Target, a recombinase family protein from Actinomycetes: MARTAILYARSNRRENVDRQVRELEEWCDRAGVVPVSTVAEVAIGVRASRRCKQVLMDAAAGLADLVLIRDVSRLSEDPAQLEQIIGEHRSRLAISREDRHH

Starting binder, a 91-residue minibinder: SEEEEIKKAARYYLKMFLENLELTVKKVKEGEKKLKRLENLIFAVAEYFIEKMGRRESAKEFIRKALELAKKEGIELSEEAKKKLEEILNS

This is the structural model for those sequences.
């Protein structure tokens, strides 16, 4: 059976969120991953939103094999929170721009 | 109770899956997504409910809605997919 993913997209502008979703869907096609849910939000905060945390918890509960994001800053721009999230969820995180740093 | 929480979770997940199903069907109708992506989605969700939640009736409900929506939008599933989905519905 193919692996499954929840797609999570976040930006402060809708057009950027929509672009993230399309990029993640294309990644799924290339990787043979089935996106079973898409969570897209327009948010201006620095920290992980309630929806973001719920996506991570849903995947941890087995709703999908992966949470797919464009890059880790989509989860949080707060370094301490980001470290905690990655430490807890590393095995289920997939990053479409894994080698496109900085 | 645990049973009530499981029922609430299944209802929440079914809603999430149905929303994604509707979007996927529209994109297949518009030619933006291949039919196989819709079929893969249906089976992945059905397997989740059956294998991970032990809720075969939730899987059947999702399949029925998927078939209804595909028919409404004029999307013909492959014969292989139809056969497998009917086996699930009749089990």
């Amino acid at each position: 059976m193919a692996r499954t993913a929840i797609l999570y997209a976040r930006s402060n502008r809708r057009e950027n969120v929509d672009r993230q979703v399309r990029e993640l869907e294309e990644w799924c096609d290339r990787a043979g991953v089935v996106p079973v849910s898409t969570v897209a939000e327009v948010a201006i905060g620095v920290r992980a939103s309630r929806r973001c945390k719920q996506v991570l918890m849903d995947a941890a509960a087995g709703l999908a094999d992966l949470v797919l994001i464009r890059d880790v800053s989509r989860l949080s721009e707060d370094p301490a929170q980001l470290e905690q999230i990655i430490g807890e969820h590393r095995s289920r995180l997939a990053i479409s721009r894994e080698d496109r740093h900085h | 109770s645990e049973e009530e929480e499981i029922k609430k979770a299944a209802r929440y997940y079914l809603k999430m899956f149905l929303e994604n199903l509707e979007l996927t069907v529209k994109k297949v109708k518009e030619g933006e997504k291949k039919l196989k992506r819709l079929e893969n989605l249906i089976f992945a969700v059905a397997e989740y409910f059956i294998e991970k939640m032990g809720r075969r009736e939730s899987a059947k409900e999702f399949i029925r809605k998927a078939l209804e929506l595909a028919k409404k939008e004029g999307i013909e599933l492959s014969e292989e997919a139809k056969k497998k989905l009917e086996e699930i519905l009749n089990s």

The site on the target centred on a loop carrying V34, P35 and V36, which ran into a strand at S37 and T38. It also included the acidic helix residues E25 and D29, the N-terminal M1, and a stretch from D58 through L63 to D65. The binder faced it with its first two helices and the loop between them. All structures and binding effects described here were computed, and none was measured.

## Variant 1: L41→W

L41, in the binder's second helix, rested against the target's V36. With tryptophan there, predicted binding was about the same. W41 still touched V36 and added a hydrogen bond to its backbone, but the binder's F17 and N20 lost their hold on that residue. Gain and loss may have cancelled, and the starting binder remained the working design.

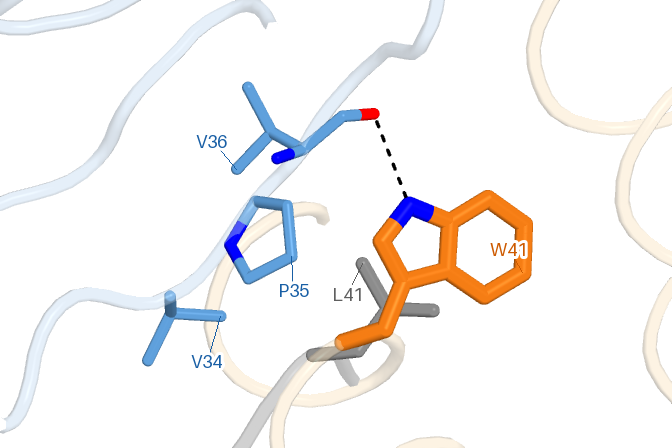
L41→W beside the target's V34, P35 and V36, with the old side chain gray, the new one orange and target residues blue. Each close-up shows one of several predicted models, with close polar atoms joined by dashes; only those that persist from model to model count as bonds in the text.

## Variant 2: K33→R

K33, in the binder's loop, formed a salt bridge with the target's E25. Arginine made predicted binding much stronger, and this became the working design. R33 lay against E25 and paired with D29, probably helped by its longer reach and broad charged tip. Elsewhere, the binder's N20 gained a hydrogen bond to the target's T38 and Y12 settled against D58, while N40 eased away from V34.

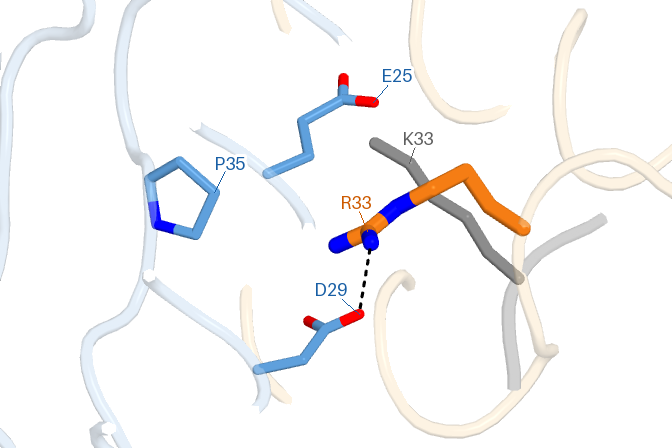
K33→R with the target's E25, D29 and P35.

## Variant 3: Y13→D and A44→G

Y13, in the first helix, touched the target's L63, and A44, in the second, touched V34. Predicted binding was far weaker for the double mutant, which could not be placed reliably on the target. Aspartate may have been unwelcome near the oily L63 and acidic D58, and glycine tends to loosen helices, but the effects could not be separated.

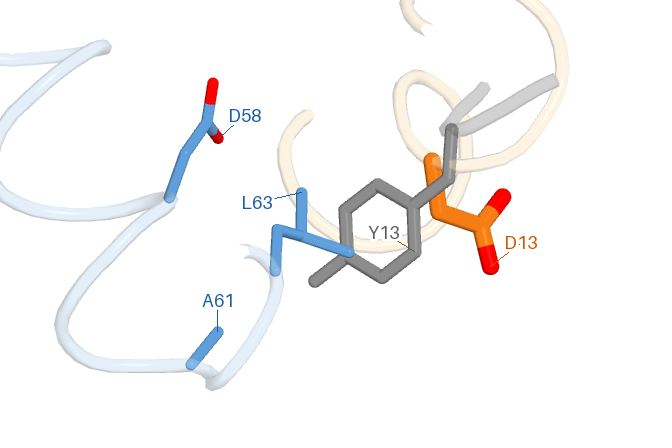
Y13→D with the target's D58, A61 and L63.

## Variant 4: N20→H

N20, in the first helix, hydrogen-bonded to the target's T38 and the backbone of P35 and V36, and lay against V36 and S37. Histidine left predicted binding much weaker. H20 kept the P35 bond and lay along P35 to S37, but the bonds to V36 and T38 were gone. In this setting, the ring apparently fitted the polar groups less well.

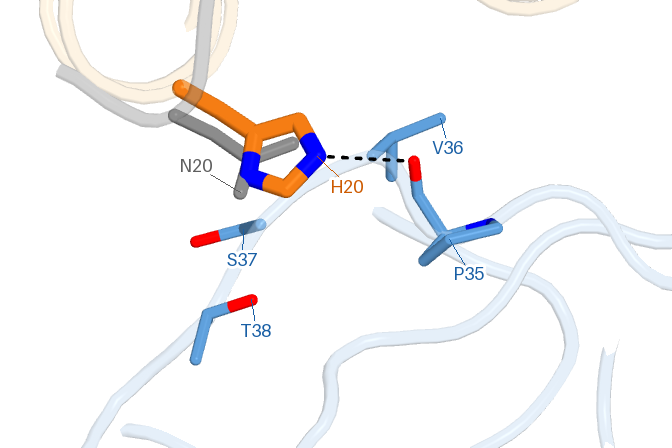
N20→H with the target's P35, V36, S37 and T38.

## Variant 5: Y48→L

The ring of Y48, in the second helix, leaned on the target's L63. Leucine gave far weaker predicted binding. L48 still reached L63, but the binder's R33 switched its salt bridge from D29 to E25, and N20 lost T38. The smaller side chain may have let the whole binder sit differently.

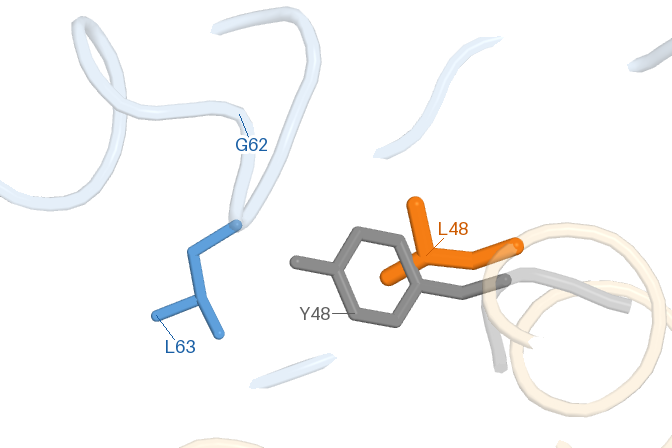
Y48→L with the target's G62 and L63.

## Variant 6: R37→Y

R37, in the second helix, lay against the target's D29 and formed a salt bridge with it. Predicted binding became much weaker with tyrosine. Y37 touched P35 instead, and this nonpolar contact apparently could not replace the charge pair.

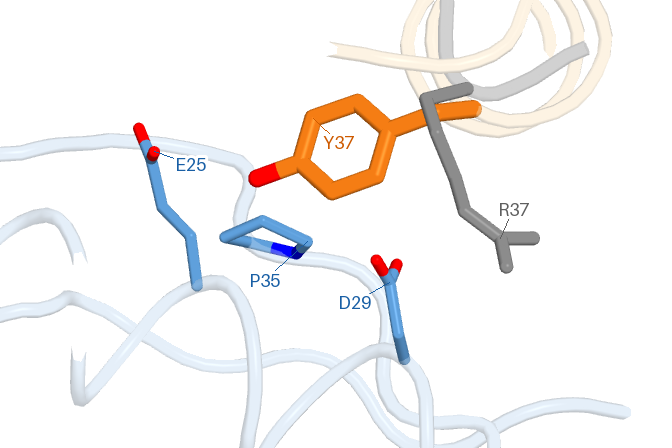
R37→Y with the target's E25, D29 and P35.

## Variant 7: Y13→V

This mutation shrank the binder's Y13, which touched the target's L63. Predicted binding hardly changed, and the working design kept tyrosine. V13 maintained the contact, while the binder's M16 gained a contact with S37 and F17 lost L63. A modest nonpolar side chain seemed sufficient here.

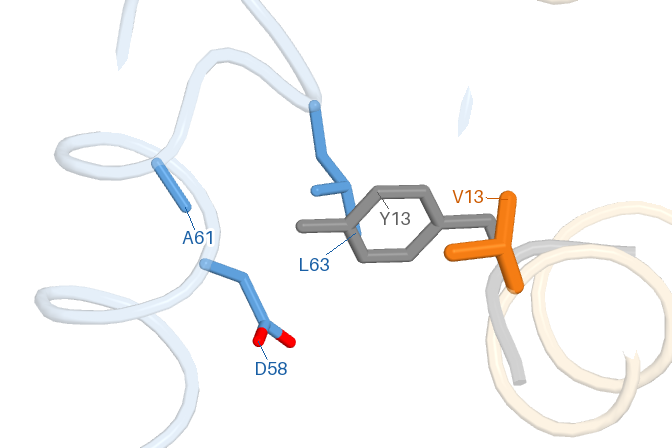
Y13→V with the target's D58, A61 and L63.

## Variant 8: K27→N

K27, in the first helix, made a salt bridge with the target's E25. The asparagine variant had much weaker predicted binding. Shorter and uncharged, N27 found no lasting partner. The binder's R33 picked up a salt bridge to E25, but that apparently did not compensate.

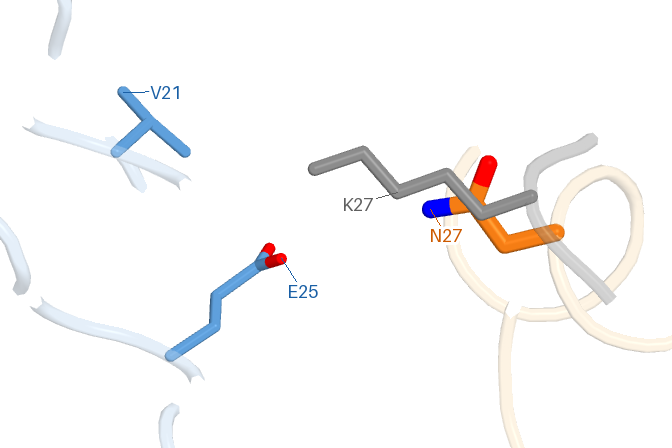
K27→N with the target's V21 and E25.

## Variant 9: R33→I

The binder's R33 lay against the target's E25 and paired with D29. With isoleucine, predicted binding was far weaker. I33 made no consistent contact, probably because a short, oily side chain had little to offer the acidic patch. New contacts from the binder's Y13 to D58 and R37 to P35 did not offset the loss.

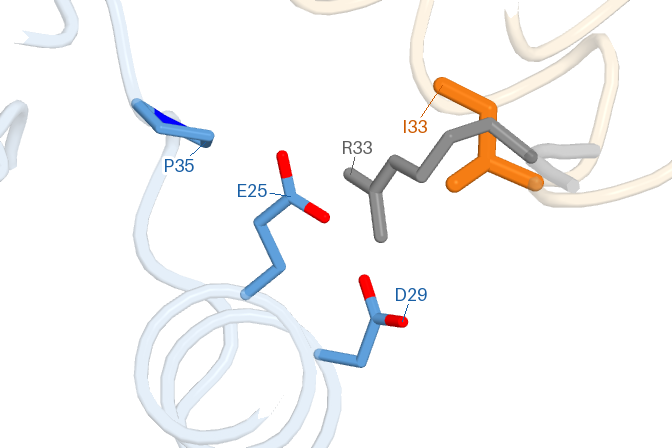
R33→I with the target's E25, D29 and P35.

## Variant 10: N20→F and E47→P

The binder's N20 held the target's P35 to T38 stretch through hydrogen bonds and close contact, while E47, in the second helix, touched M1. Together the mutations made predicted binding much weaker. F20 covered the stretch without hydrogen bonding, and P47 still touched M1. The binder also lost its salt bridges from K27 to E25 and R33 to D29, though R33 paired with E25. Lost polar contacts, a helix strained by proline, or both could have been responsible.

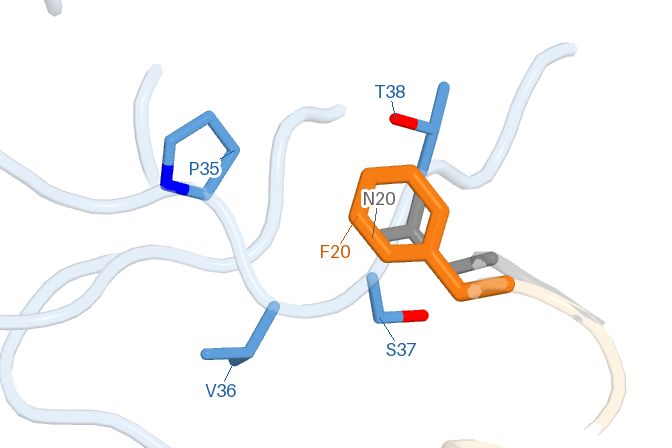
N20→F with the target's P35, V36, S37 and T38.

## Variant 11: N20→D

This mutation put a negative charge on the binder's amide that bonded to the target's P35, V36 and T38. Much weaker predicted binding followed. D20 touched S37 and bonded to the T38 backbone, but lost P35 and V36, probably because a carboxylate cannot donate hydrogen bonds to backbone carbonyls. The salt bridges also shuffled, with K27 losing E25 and R33 losing D29 as both R33 and R37 paired with E25.

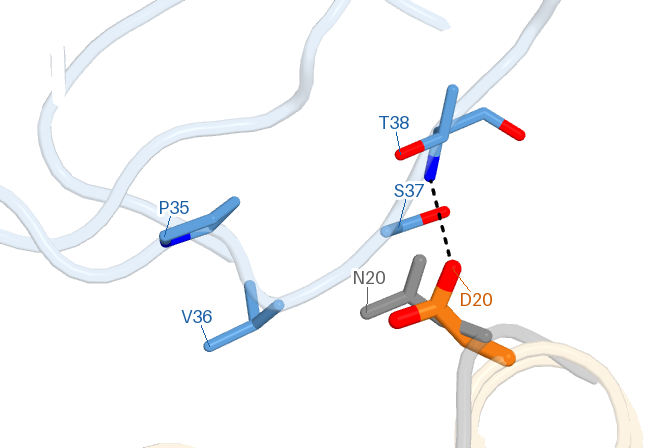
N20→D with the target's P35, V36, S37 and T38.

## Variant 12: Y48→N

Here a small polar residue replaced the binder's ring that rested on the target's L63. Predicted binding was far weaker. N48 hydrogen-bonded to the L63 backbone instead of packing against the residue. As with leucine, R33 lost D29 and N20 lost T38, suggesting that tyrosine's bulk helped position the binder.

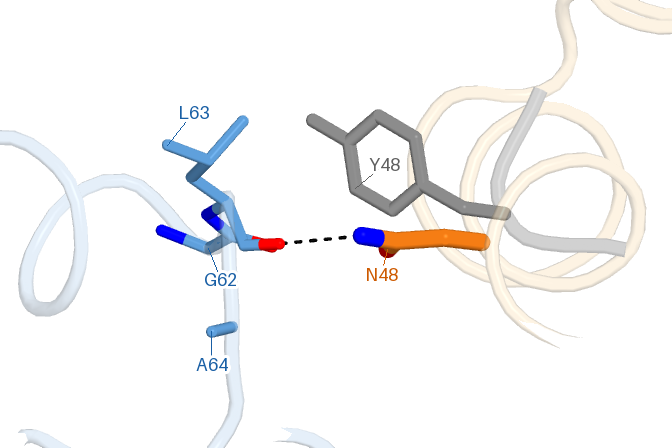
Y48→N with the target's G62, L63 and A64.

## Variant 13: N40→E

N40, in the second helix, only grazed the target's V34. Glutamate made predicted binding stronger, and the variant became the working design. E40 was just as peripheral, so the contacts did not explain the gain. Glutamate's greater preference for helices was one possible reason.

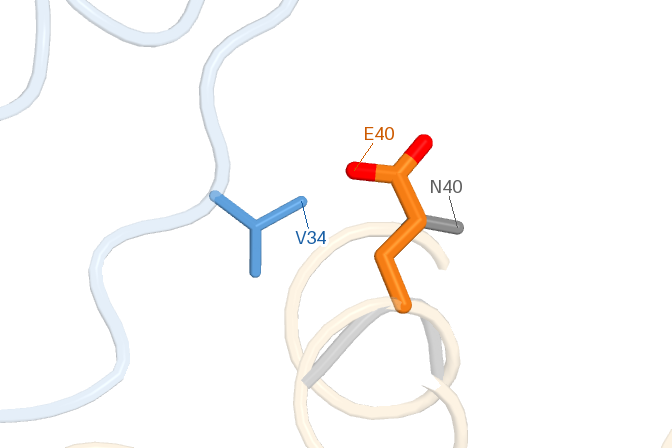
N40→E with the target's V34.

## Variant 14: M16→I and N20→H

In the first helix, M16 touched the target's L63, and N20 bonded to P35, V36 and T38. Predicted binding was stronger with the pair, and both mutations entered the working design. I16 stayed on L63. H20 lay along P35 to S37 and bonded to the P35 backbone and, unlike in variant 4, to T38. Since histidine alone had done poorly, I16 or the earlier E40 may have helped seat it, but neither new mutation could be credited separately.

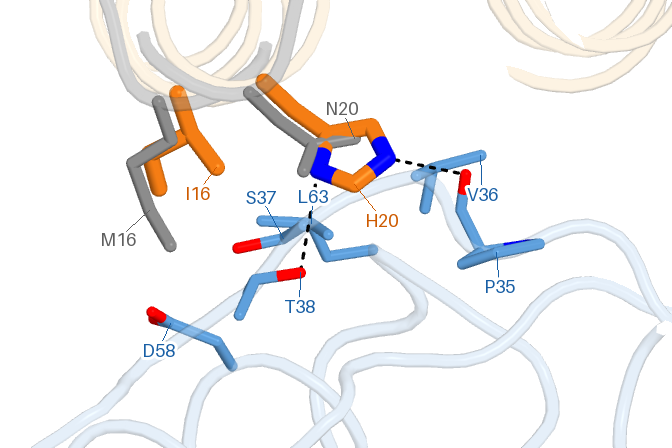
M16→I and N20→H with the target's P35 to T38, D58 and L63.

## Variant 15: R37→K

The binder's R37 formed a salt bridge with the target's D29. Lysine left predicted binding essentially unchanged, and arginine stayed. K37 preserved the same contacts. Taken with the tyrosine variant, this suggested that positive charge mattered more here than the shape of the tip.

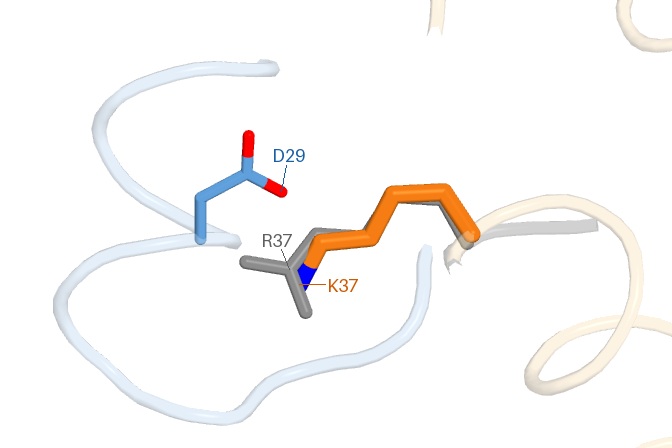
R37→K with the target's D29.

## Variant 16: A44→E

The methyl group of the binder's A44 sat against the target's V34. With glutamate, predicted binding was much weaker, and no dependable bound arrangement emerged. A longer, charged side chain probably could not fit against this nonpolar spot.

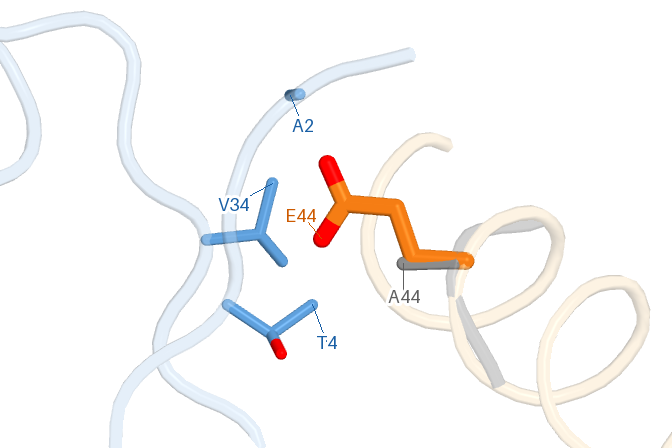
A44→E laid onto the earlier design's pose, with the target's A2, T4 and V34.

## Variant 17: H20→F

The binder's H20 lay along the target's P35 to S37 and hydrogen-bonded to the P35 backbone and T38. Phenylalanine made predicted binding far weaker. F20 covered P35 to T38 but formed no hydrogen bonds, so histidine's value probably lay in its ring nitrogens as well as its shape.

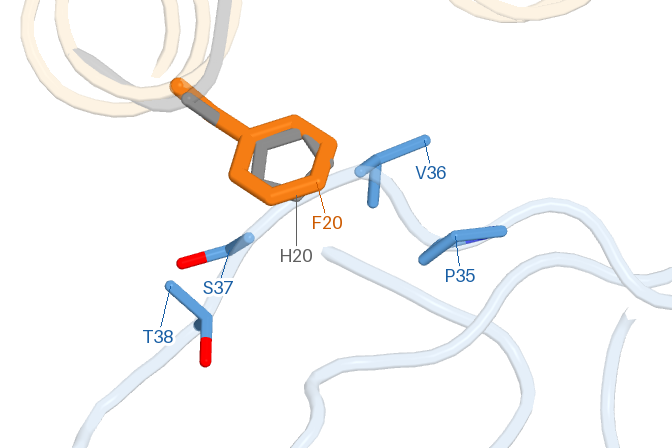
H20→F with the target's P35, V36, S37 and T38.

## Variant 18: A44→Y

This mutation placed a large ring where the binder's alanine met the target's V34. Predicted binding was much weaker. Y44 touched both V34 and A2, yet the added contact brought no benefit. As with glutamate, the side chain was probably too large for close seating.

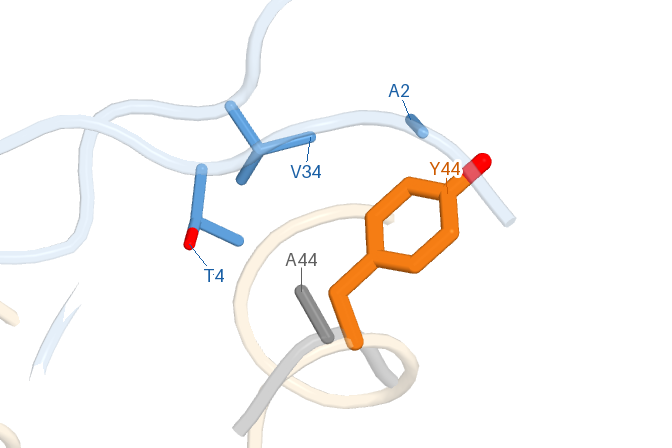
A44→Y with the target's A2, T4 and V34.

## The final design and the target's preferences

The best design was variant 14, carrying M16→I, N20→H, K33→R and N40→E. Its interface was modelled with confidence, and its predicted binding was much stronger than the starting binder's.

Final sequence: SEEEEIKKAARYYLKIFLEHLELTVKKVKEGERKLKRLEELIFAVAEYFIEKMGRRESAKEFIRKALELAKKEGIELSEEAKKKLEEILNS

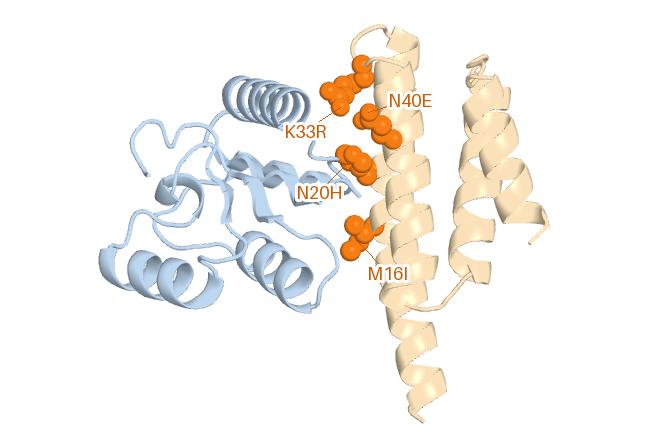
The final complex, with the target pale blue, the binder pale orange and side chains that differ from the start as orange spheres.

The predictions favored positive charge facing the target's E25 and D29: lysine at binder position 27, arginine at 33, and either at 37. At position 20 they favored a polar side chain that bonded to both the P35 backbone and T38, a role filled by asparagine or, alongside I16 and E40, histidine. Glutamate was preferred to asparagine at the peripheral position 40.

Around the target's L63, the favored residues were nonpolar or aromatic, with tyrosine at binder position 48 and tyrosine or valine at 13. I16 and F17 completed that patch, while F17, L41 and V45 covered V36 and the small A44 met V34. The changes to avoid, by these predictions, were removing charge at 27, 33 or 37, placing phenylalanine or aspartate at 20, shrinking 48 and enlarging 44.